Shaping a minibinder for a phage nucleotidyltransferase

The surface this binder covers is a mostly helical patch on a nucleotidyltransferase from an unclassified Caudoviricetes phage. Leucine, isoleucine and tyrosine side chains lie among charged ones, and a short loop offers exposed backbone for hydrogen bonding.

Target sequence: MFKGLVLGLHRVDSSIVFGGSFSIIRQGVKLGRYPHDLDVFIRDANYVGQLKQFLIESGYHEVTCSNGYARDAVLVMMNDLGFKVEFYEIKPGTITVCDPEYKIAVDDELENPVRLVSLYDIIKWKLTYLEEGNDEQAAKCLRDIEAITHHVYASRKAE

The binder has 67 residues and meets the target with its second helix, its third helix and the loop between them.

Starting binder sequence: MTFDEFHAEFMREVEKGMPLDEFIEYVMQFFEIADETDPSEVSVDEFAEQLASMATAWREAQRRARQ

This is the structural model for those sequences.
Amino acid sequence: MFKGLVLGLHRVDSSIVFGGSFSIIRQGVKLGRYPHDLDVFIRDANYVGQLKQFLIESGYHEVTCSNGYARDAVLVMMNDLGFKVEFYEIKPGTITVCDPEYKIAVDDELENPVRLVSLYDIIKWKLTYLEEGNDEQAAKCLRDIEAITHHVYASRKAE
Amino acid sequence: MTFDEFHAEFMREVEKGMPLDEFIEYVMQFFEIADETDPSEVSVDEFAEQLASMATAWREAQRRARQ
Repeated sequence: MFKGLVLGLHRVDSSIVFGGSFSIIRQGVKLGRYPHDLDVFIRDANYVGQLKQFLIESGYHEVTCSNGYARDAVLVMMNDLGFKVEFYEIKPGTITVCDPEYKIAVDDELENPVRLVSLYDIIKWKLTYLEEGNDEQAAKCLRDIEAITHHVYASRKAE
Repeated sequence: MTFDEFHAEFMREVEKGMPLDEFIEYVMQFFEIADETDPSEVSVDEFAEQLASMATAWREAQRRARQ
């Protein structure tokens, strides 16, 4: 589970927003797979060094990744098990920017609310990747979009 | 606009070359139409399949345009 990692990063910079499959799963979508990475959106680039240092202390090392979303990341860290944490800047005018009306999920009753990228913005981000990805990446992307769509529509009709 | 009318319009426009921003607007409109559609007319599974189908069609059209 990502809890200690997520809370540790949040303690370094409480303005970060978690995206990708972590955000999808925390919003109740059943993806049918385990996440292999954690996507983090940064509002203040001054915290990158401290975020990196926390991960170094947690057994991560910096890697270079040139495929998928990771080619746009400002920092990619990976542990000995191959789990990656990818950091992206929130830039004005990008479709991945958190809307001020983002749904903020409270994590586990509990210690700290964390911020999650909305399902709609995750779809927008995946549509960008769909344009640029190879057939295998696109197929995975379409399965994720389908799962998110199913969840969103089922939730609306149940109300 | 009915879902069938929306889908037909999308399929005509996607072949003309549809920039990402326009495609995103169609996706947002899809969700608006889905929200207004009676579940007895279109099931949850059918909506999910339709969006995936639209995204597939869009991707294929974009790839053809680049060749």

Every structure and every effect on binding here is computed, not measured. Each variant is compared with the parent sequence, meaning the best design so far, and its substitutions carry forward only if predicted binding improves.

1. The first variant pairs D35Q with R59N. Binder Asp35, on helix 2, rests against target Arg156. Binder Arg59, on helix 3, hydrogen bonds to the target backbone at Leu130, Gly133 and Asn134, lies against Leu130 and Ala138, and forms a salt bridge with Asp135. What's your call: keep, cut, or indifferent? Cut; predicted binding worsens sharply. The variant cannot be placed reliably on the target, so its contacts are unknown. Asparagine lacks arginine's reach and charge, a plausible cause, though either substitution could contribute.

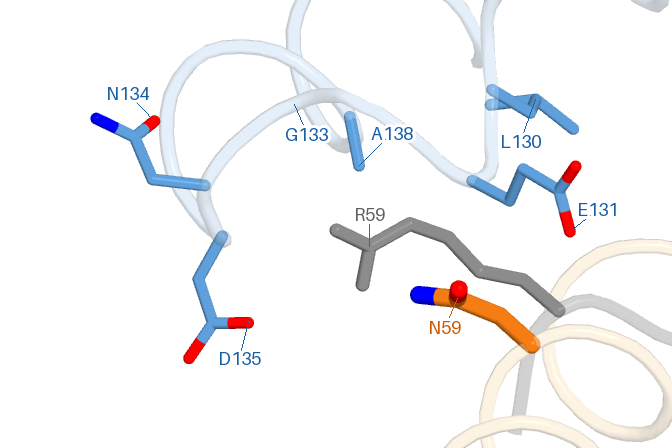
R59N beside target Leu130, Gly133, Asn134 and Asp135, with the old side chain in gray, the new one in orange and target residues in blue. Here and below, any dashes link polar atoms that lie close in one sampled model; some don't hold up in repeat predictions, and the text doesn't count them.

2. A34E lengthens a residue near the end of binder helix 2, where alanine touches target Tyr153 and makes a backbone hydrogen bond to target Lys157. Which direction does predicted binding move? Downward. Glutamate still touches Tyr153 and gains a salt bridge with target Arg156, but the bond to Lys157 disappears. The new charge pair apparently fails to pay for disturbing the backbone's fit.

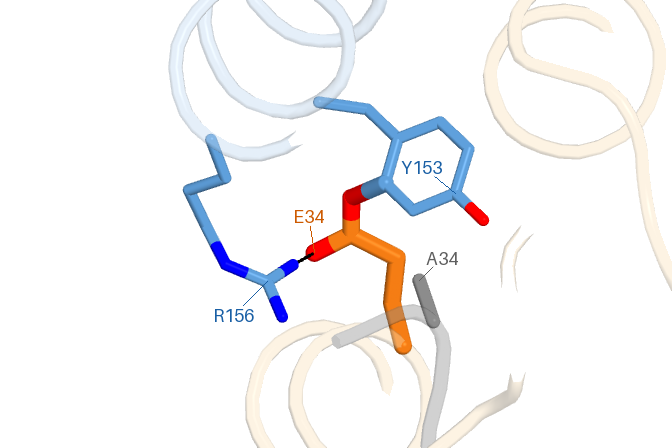
A34E with target Tyr153 and Arg156.

3. I24Q and A55S add polar groups to both binding helices. Binder Ile24 leans on target Lys124, while binder Ala55 only grazes target Leu130 and Leu142. Pick the word for this variant's binding: stronger or weaker? Neither; it is predicted to be about equal. Gln24 stays against Lys124 and hydrogen bonds to its backbone, and Ser55 remains at the fringe of contact. An added hydrogen bond may bring little when it replaces bonds to water.

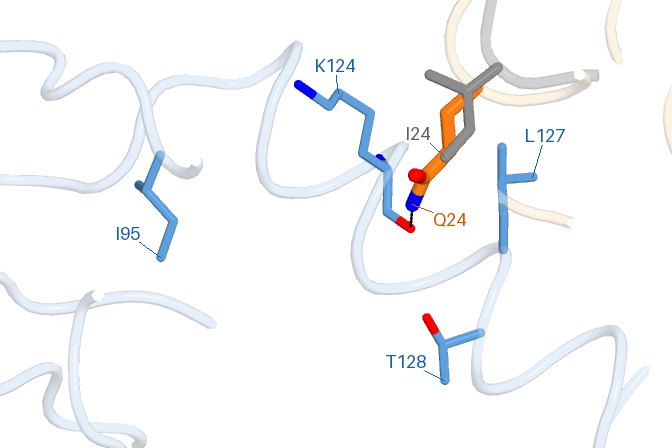
I24Q among target Ile95, Lys124, Leu127 and Thr128.

4. R66V removes a charge at the end of binder helix 3, where arginine forms a salt bridge with target Glu131 and hydrogen bonds to its backbone. Is this likely to harm binding? No, the prediction is neutral. Valine makes no lasting contact with the target, which suggests that the arginine's interactions are worth little. Salt bridges at a helix tip often have to compete with both water and fraying.

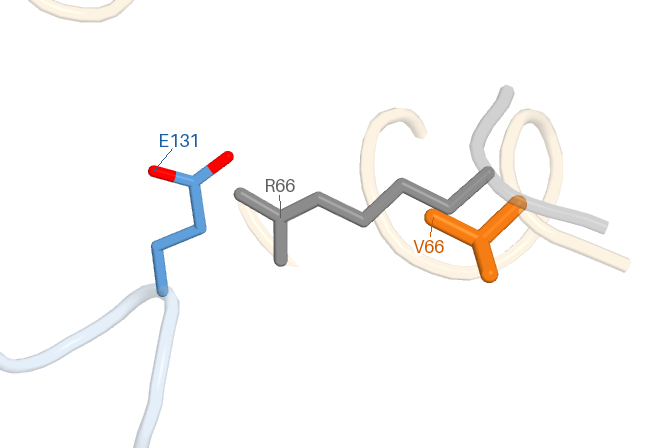
R66V and target Glu131.

5. F31S comes with R59K. Binder Phe31, on helix 2, sits among target Tyr120, Ile123, Thr149 and Val152, while binder Arg59 holds the target's short loop and Asp135. In your opinion, does the pair push affinity up or down? Far down, by the prediction. No dependable bound arrangement emerges. Serine probably leaves a hydrophobic space unfilled, and lysine keeps the charge without arginine's broad array of hydrogen bond donors, but the two effects cannot be separated here.

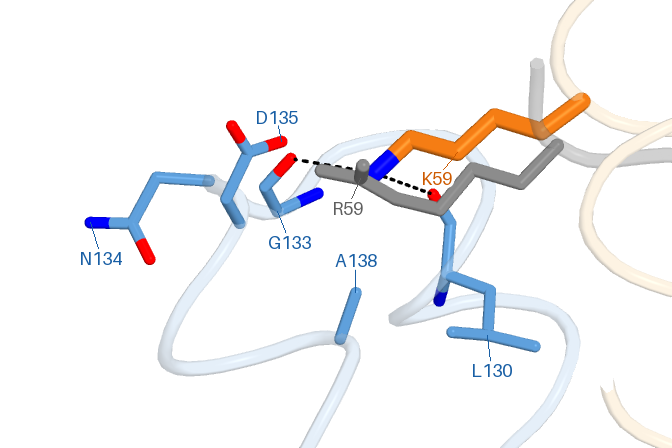
R59K near target Leu130, Gly133, Asn134, Asp135 and Ala138.

6. F31V and L51V put smaller hydrophobic residues on both helices. Binder Phe31 spans target Tyr120, Ile123, Thr149 and Val152, and binder Leu51 meets target Ile145 and Thr149. Keep, cut, or indifferent? Cut; modelled binding worsens. Val31 reaches only Tyr120, Val51 reaches only Thr149, and contacts shift elsewhere along helix 2. Valine seems too short at one or both sites, and its branching near the backbone also suits a helix less well.

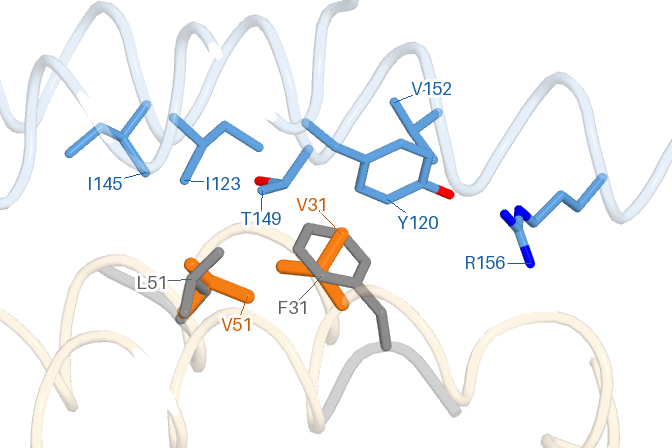
F31V and L51V against target Tyr120, Ile123, Ile145, Thr149 and Val152.

7. A34G takes the methyl group off binder Ala34, which touches target Tyr153 and bonds through the backbone to target Lys157. Which way does computed binding move? Upward, and A34G joins the parent sequence. Glycine gives up the Tyr153 contact and keeps the hydrogen bond, so contacts alone do not explain the gain. Taken with A34E, the result suggests that this helix end prefers little bulk or more backbone freedom.

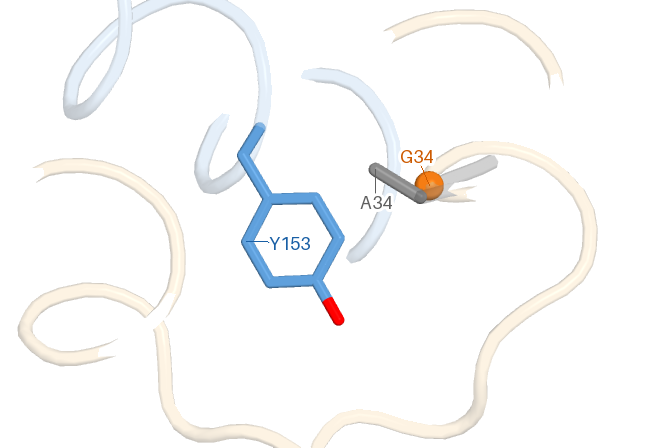
A34G next to target Tyr153.

8. V27E places an acidic residue in binder helix 2, where valine presses against target Leu127. Is binding stronger or weaker? Much weaker, in the prediction. Glutamate still touches Leu127, but its neighbors rearrange: binder Leu20 leaves that leucine, and binder Ile24 trades target Ile95 and Lys124 for Leu127 and Thr128. The likely cost is pulling a carboxylate away from water and setting it against a hydrocarbon that cannot offset its charge.

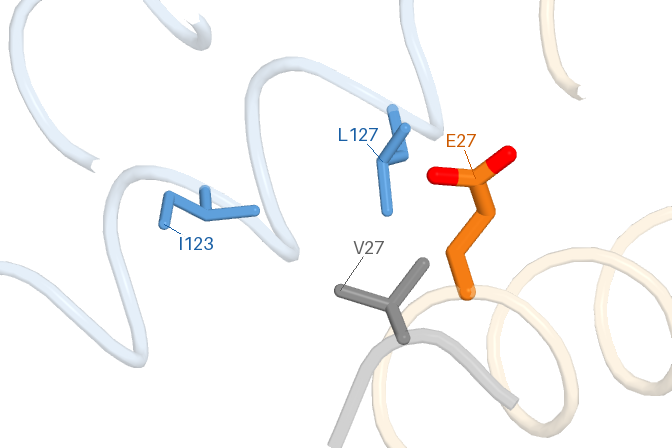
V27E beside target Ile123 and Leu127.

9. F23L swaps an aromatic ring for a smaller aliphatic side chain on binder helix 2, where Phe23 also contacts target Leu127. Is it likely to be harmful? No, it is predicted to be beneficial, and F23L is carried forward with A34G. Leucine keeps the Leu127 contact, and binder Asp35 gains a backbone hydrogen bond to target Lys157. Other contacts, with target Ile95, Tyr153 and Glu131, drop away. Leucine may let the helix settle more comfortably, though this mixed exchange gives no clear explanation.

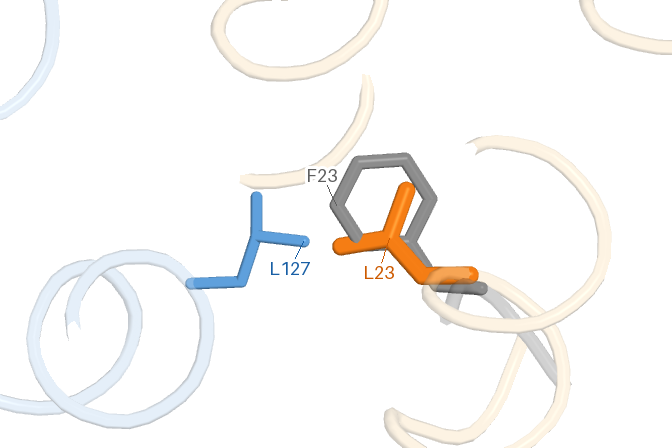
F23L with target Leu127.

10. Q29E adds a negative charge to binder helix 2, at a glutamine with no persistent target contact. Would you say it pushes affinity up or down? Neither direction, the calculation suggests. Glutamate likewise stays clear of the target. The contrast with V27E implies that the cost of a charge on this helix depends on which way it faces.

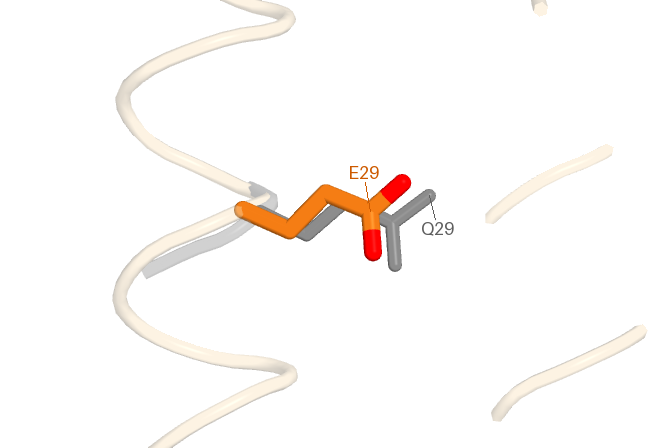
Q29E, with no target residue close enough to be drawn.

11. F47Y and Q62R both alter binder helix 3. Phe47 lies against target Thr149 and Tyr153, and Gln62 now just brushes target Glu131. Your call: keep, cut, or indifferent? Indifferent; predicted binding is flat, and the parent sequence stands. Tyr47 keeps the same partners, Arg62 forms a salt bridge with Glu131, and binder Val42 regains a backbone hydrogen bond to Tyr153. As with R66V, pairing with Glu131 appears to matter little, although the two substitutions could be offsetting each other.

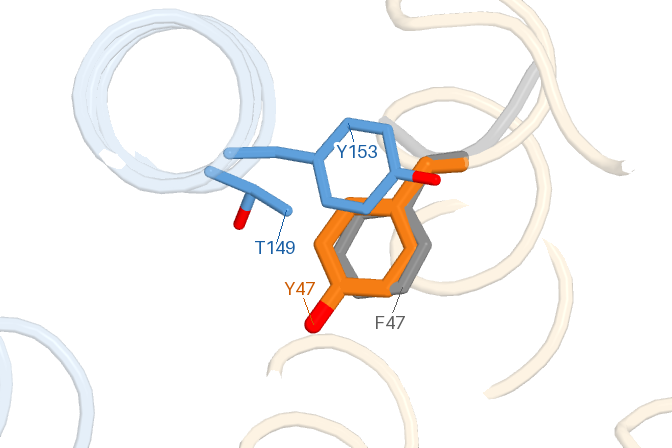
F47Y alongside target Thr149 and Tyr153.

12. T56I makes a position on binder helix 3 more hydrophobic, where threonine only skims target Leu142. Which direction does binding move? Nowhere; it stays flat in the model. Isoleucine does settle against Leu142. Perhaps this contact lies too near the edge of the interface to bury much surface.

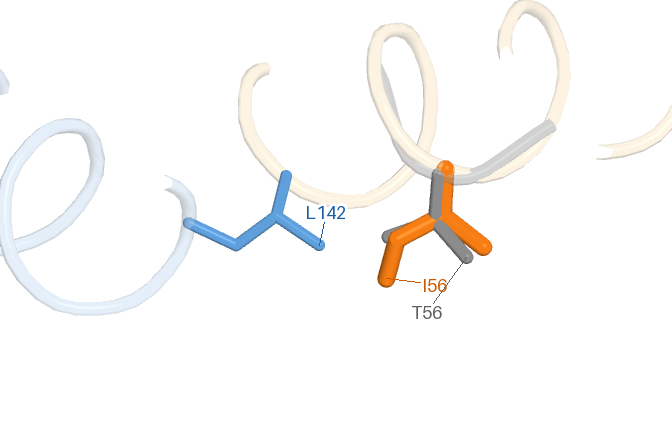
T56I near target Leu142.

13. I24T and F31I both change binder helix 2. Ile24 rests on target Lys124, and Phe31 fills the space among target Tyr120, Ile123, Thr149 and Val152. Which word fits the expected binding: stronger or weaker? Weaker, by a wide margin. Thr24 keeps the Lys124 contact, but Ile31 retains only Tyr120, and binder Leu23 comes away from target Leu127. Every variant lacking Phe31 has fared poorly, which points to the ring's importance, though each also carries a second substitution.

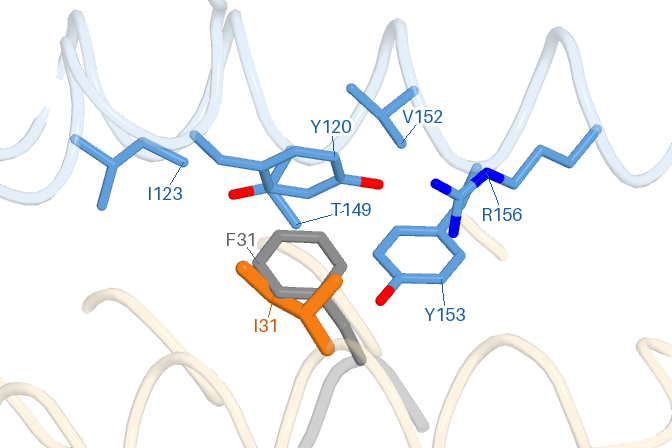
F31I among target Tyr120, Ile123, Thr149 and Val152.

14. A55I enlarges an alanine on binder helix 3 that makes only glancing contact with target Leu127, Leu130 and Leu142. Is the added bulk likely to hurt binding? No, it is computed to be about neutral. Isoleucine fits against target Leu127, Leu142 and Ile145, but binder Leu23 loses Leu127 and binder Leu51 loses Ile145. The new side chain seems mostly to take over surface that the binder already covers.

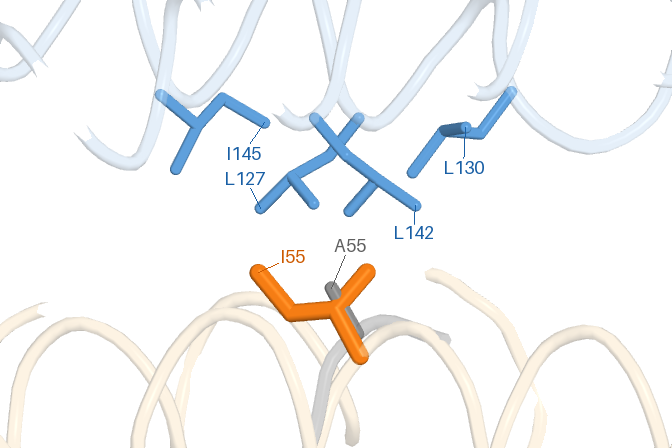
A55I with target Leu127, Leu130, Leu142 and Ile145.

15. R59S changes only the binder arginine that bonds to the target backbone at Leu130, Gly133 and Asn134 and pairs with Asp135. What's your view: does affinity go up or down? Down, according to the prediction. Serine scarcely reaches Leu130, and the hydrogen bonds, the salt bridge and the contact with target Ala138 all vanish. This variant isolates position 59, and it supports the idea that the site needs a long, positively charged hydrogen bond donor.

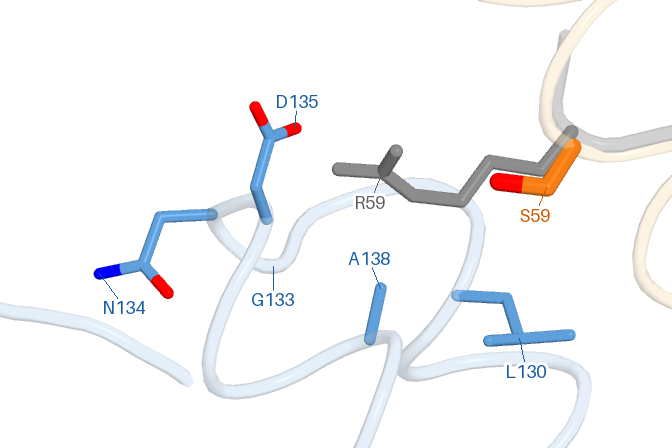
R59S beside target Leu130, Gly133, Asn134, Asp135 and Ala138.

16. V44A and A52V redistribute bulk along binder helix 3. Val44 touches target His150, Tyr153 and Ala154, while Ala52 touches target Glu146. Keep, cut, or indifferent? Keep; predicted binding improves, and both enter the parent sequence. Ala44 lets go of Ala154 but holds its other partners, Val52 adds target Leu142, and binder Val42 recovers its backbone hydrogen bond to Tyr153. Trimming one spot and filling another may seat the helix better, but neither substitution can be credited alone.

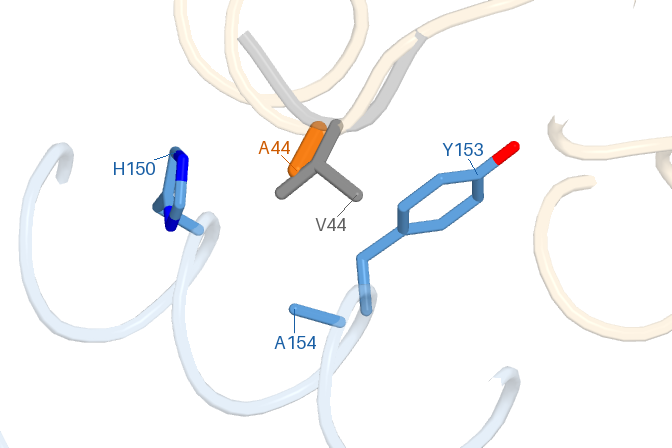
V44A against target His150, Tyr153 and Ala154.

17. V42M lengthens a side chain in the binder's connecting loop, at the residue whose backbone bonds to target Tyr153. Which way does predicted binding move? Nowhere; it stays level. Methionine keeps the same hydrogen bond and adds no contact. Since the interaction runs through the main chain, the choice between these side chains probably matters little.

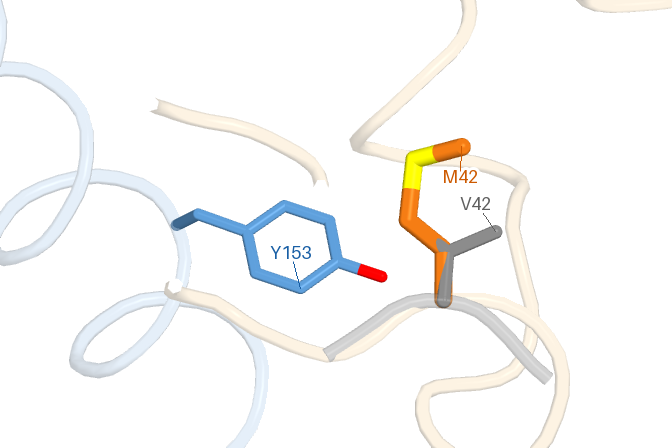
V42M next to target Tyr153.

The best design overall is variant 16, which carries F23L, A34G, V44A and A52V. Its predicted binding is far better than that of the starting sequence, and its interface is modelled with confidence.

Final binder sequence: MTFDEFHAEFMREVEKGMPLDELIEYVMQFFEIGDETDPSEVSADEFAEQLVSMATAWREAQRRARQ

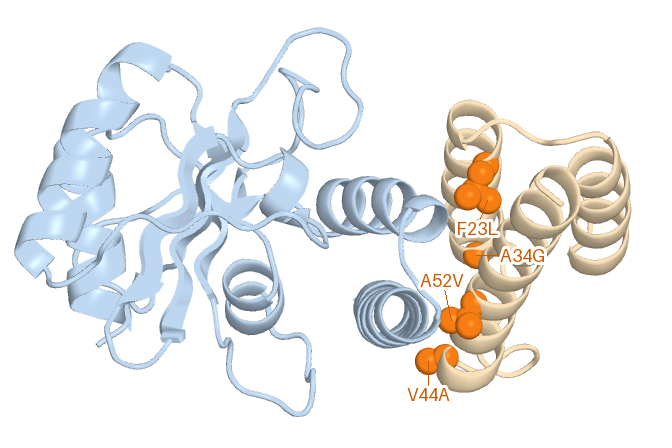
The whole final complex, with the target in pale blue, the binder in pale orange and the side chains that differ from the start as orange spheres.

So what does this target want from a binder? On helix 2, the predictions favor a hydrophobic face, with binder Leu20, Leu23 and Val27 gathered around target Leu127, and leucine preferred to phenylalanine at 23. Position 31 appears to need a large ring to reach target Tyr120, Ile123, Thr149 and Val152, although that evidence comes from paired substitutions. At the helix end, they favor glycine at 34, within a stretch that makes backbone hydrogen bonds to target Lys157 and Tyr153.

On helix 3, the predictions favor arginine at 59, where it engages the target's short loop and Asp135, and the combination of alanine at 44 with valine at 52. Binder Phe47 and Leu51 supply hydrophobic contact around target Thr149. They argue against a negative charge at 27 or 34 and against shrinking 31 or 59. Extra salt bridges to target Glu131 and larger hydrophobic residues at binder positions 55 and 56 are tolerated, but bring no predicted gain.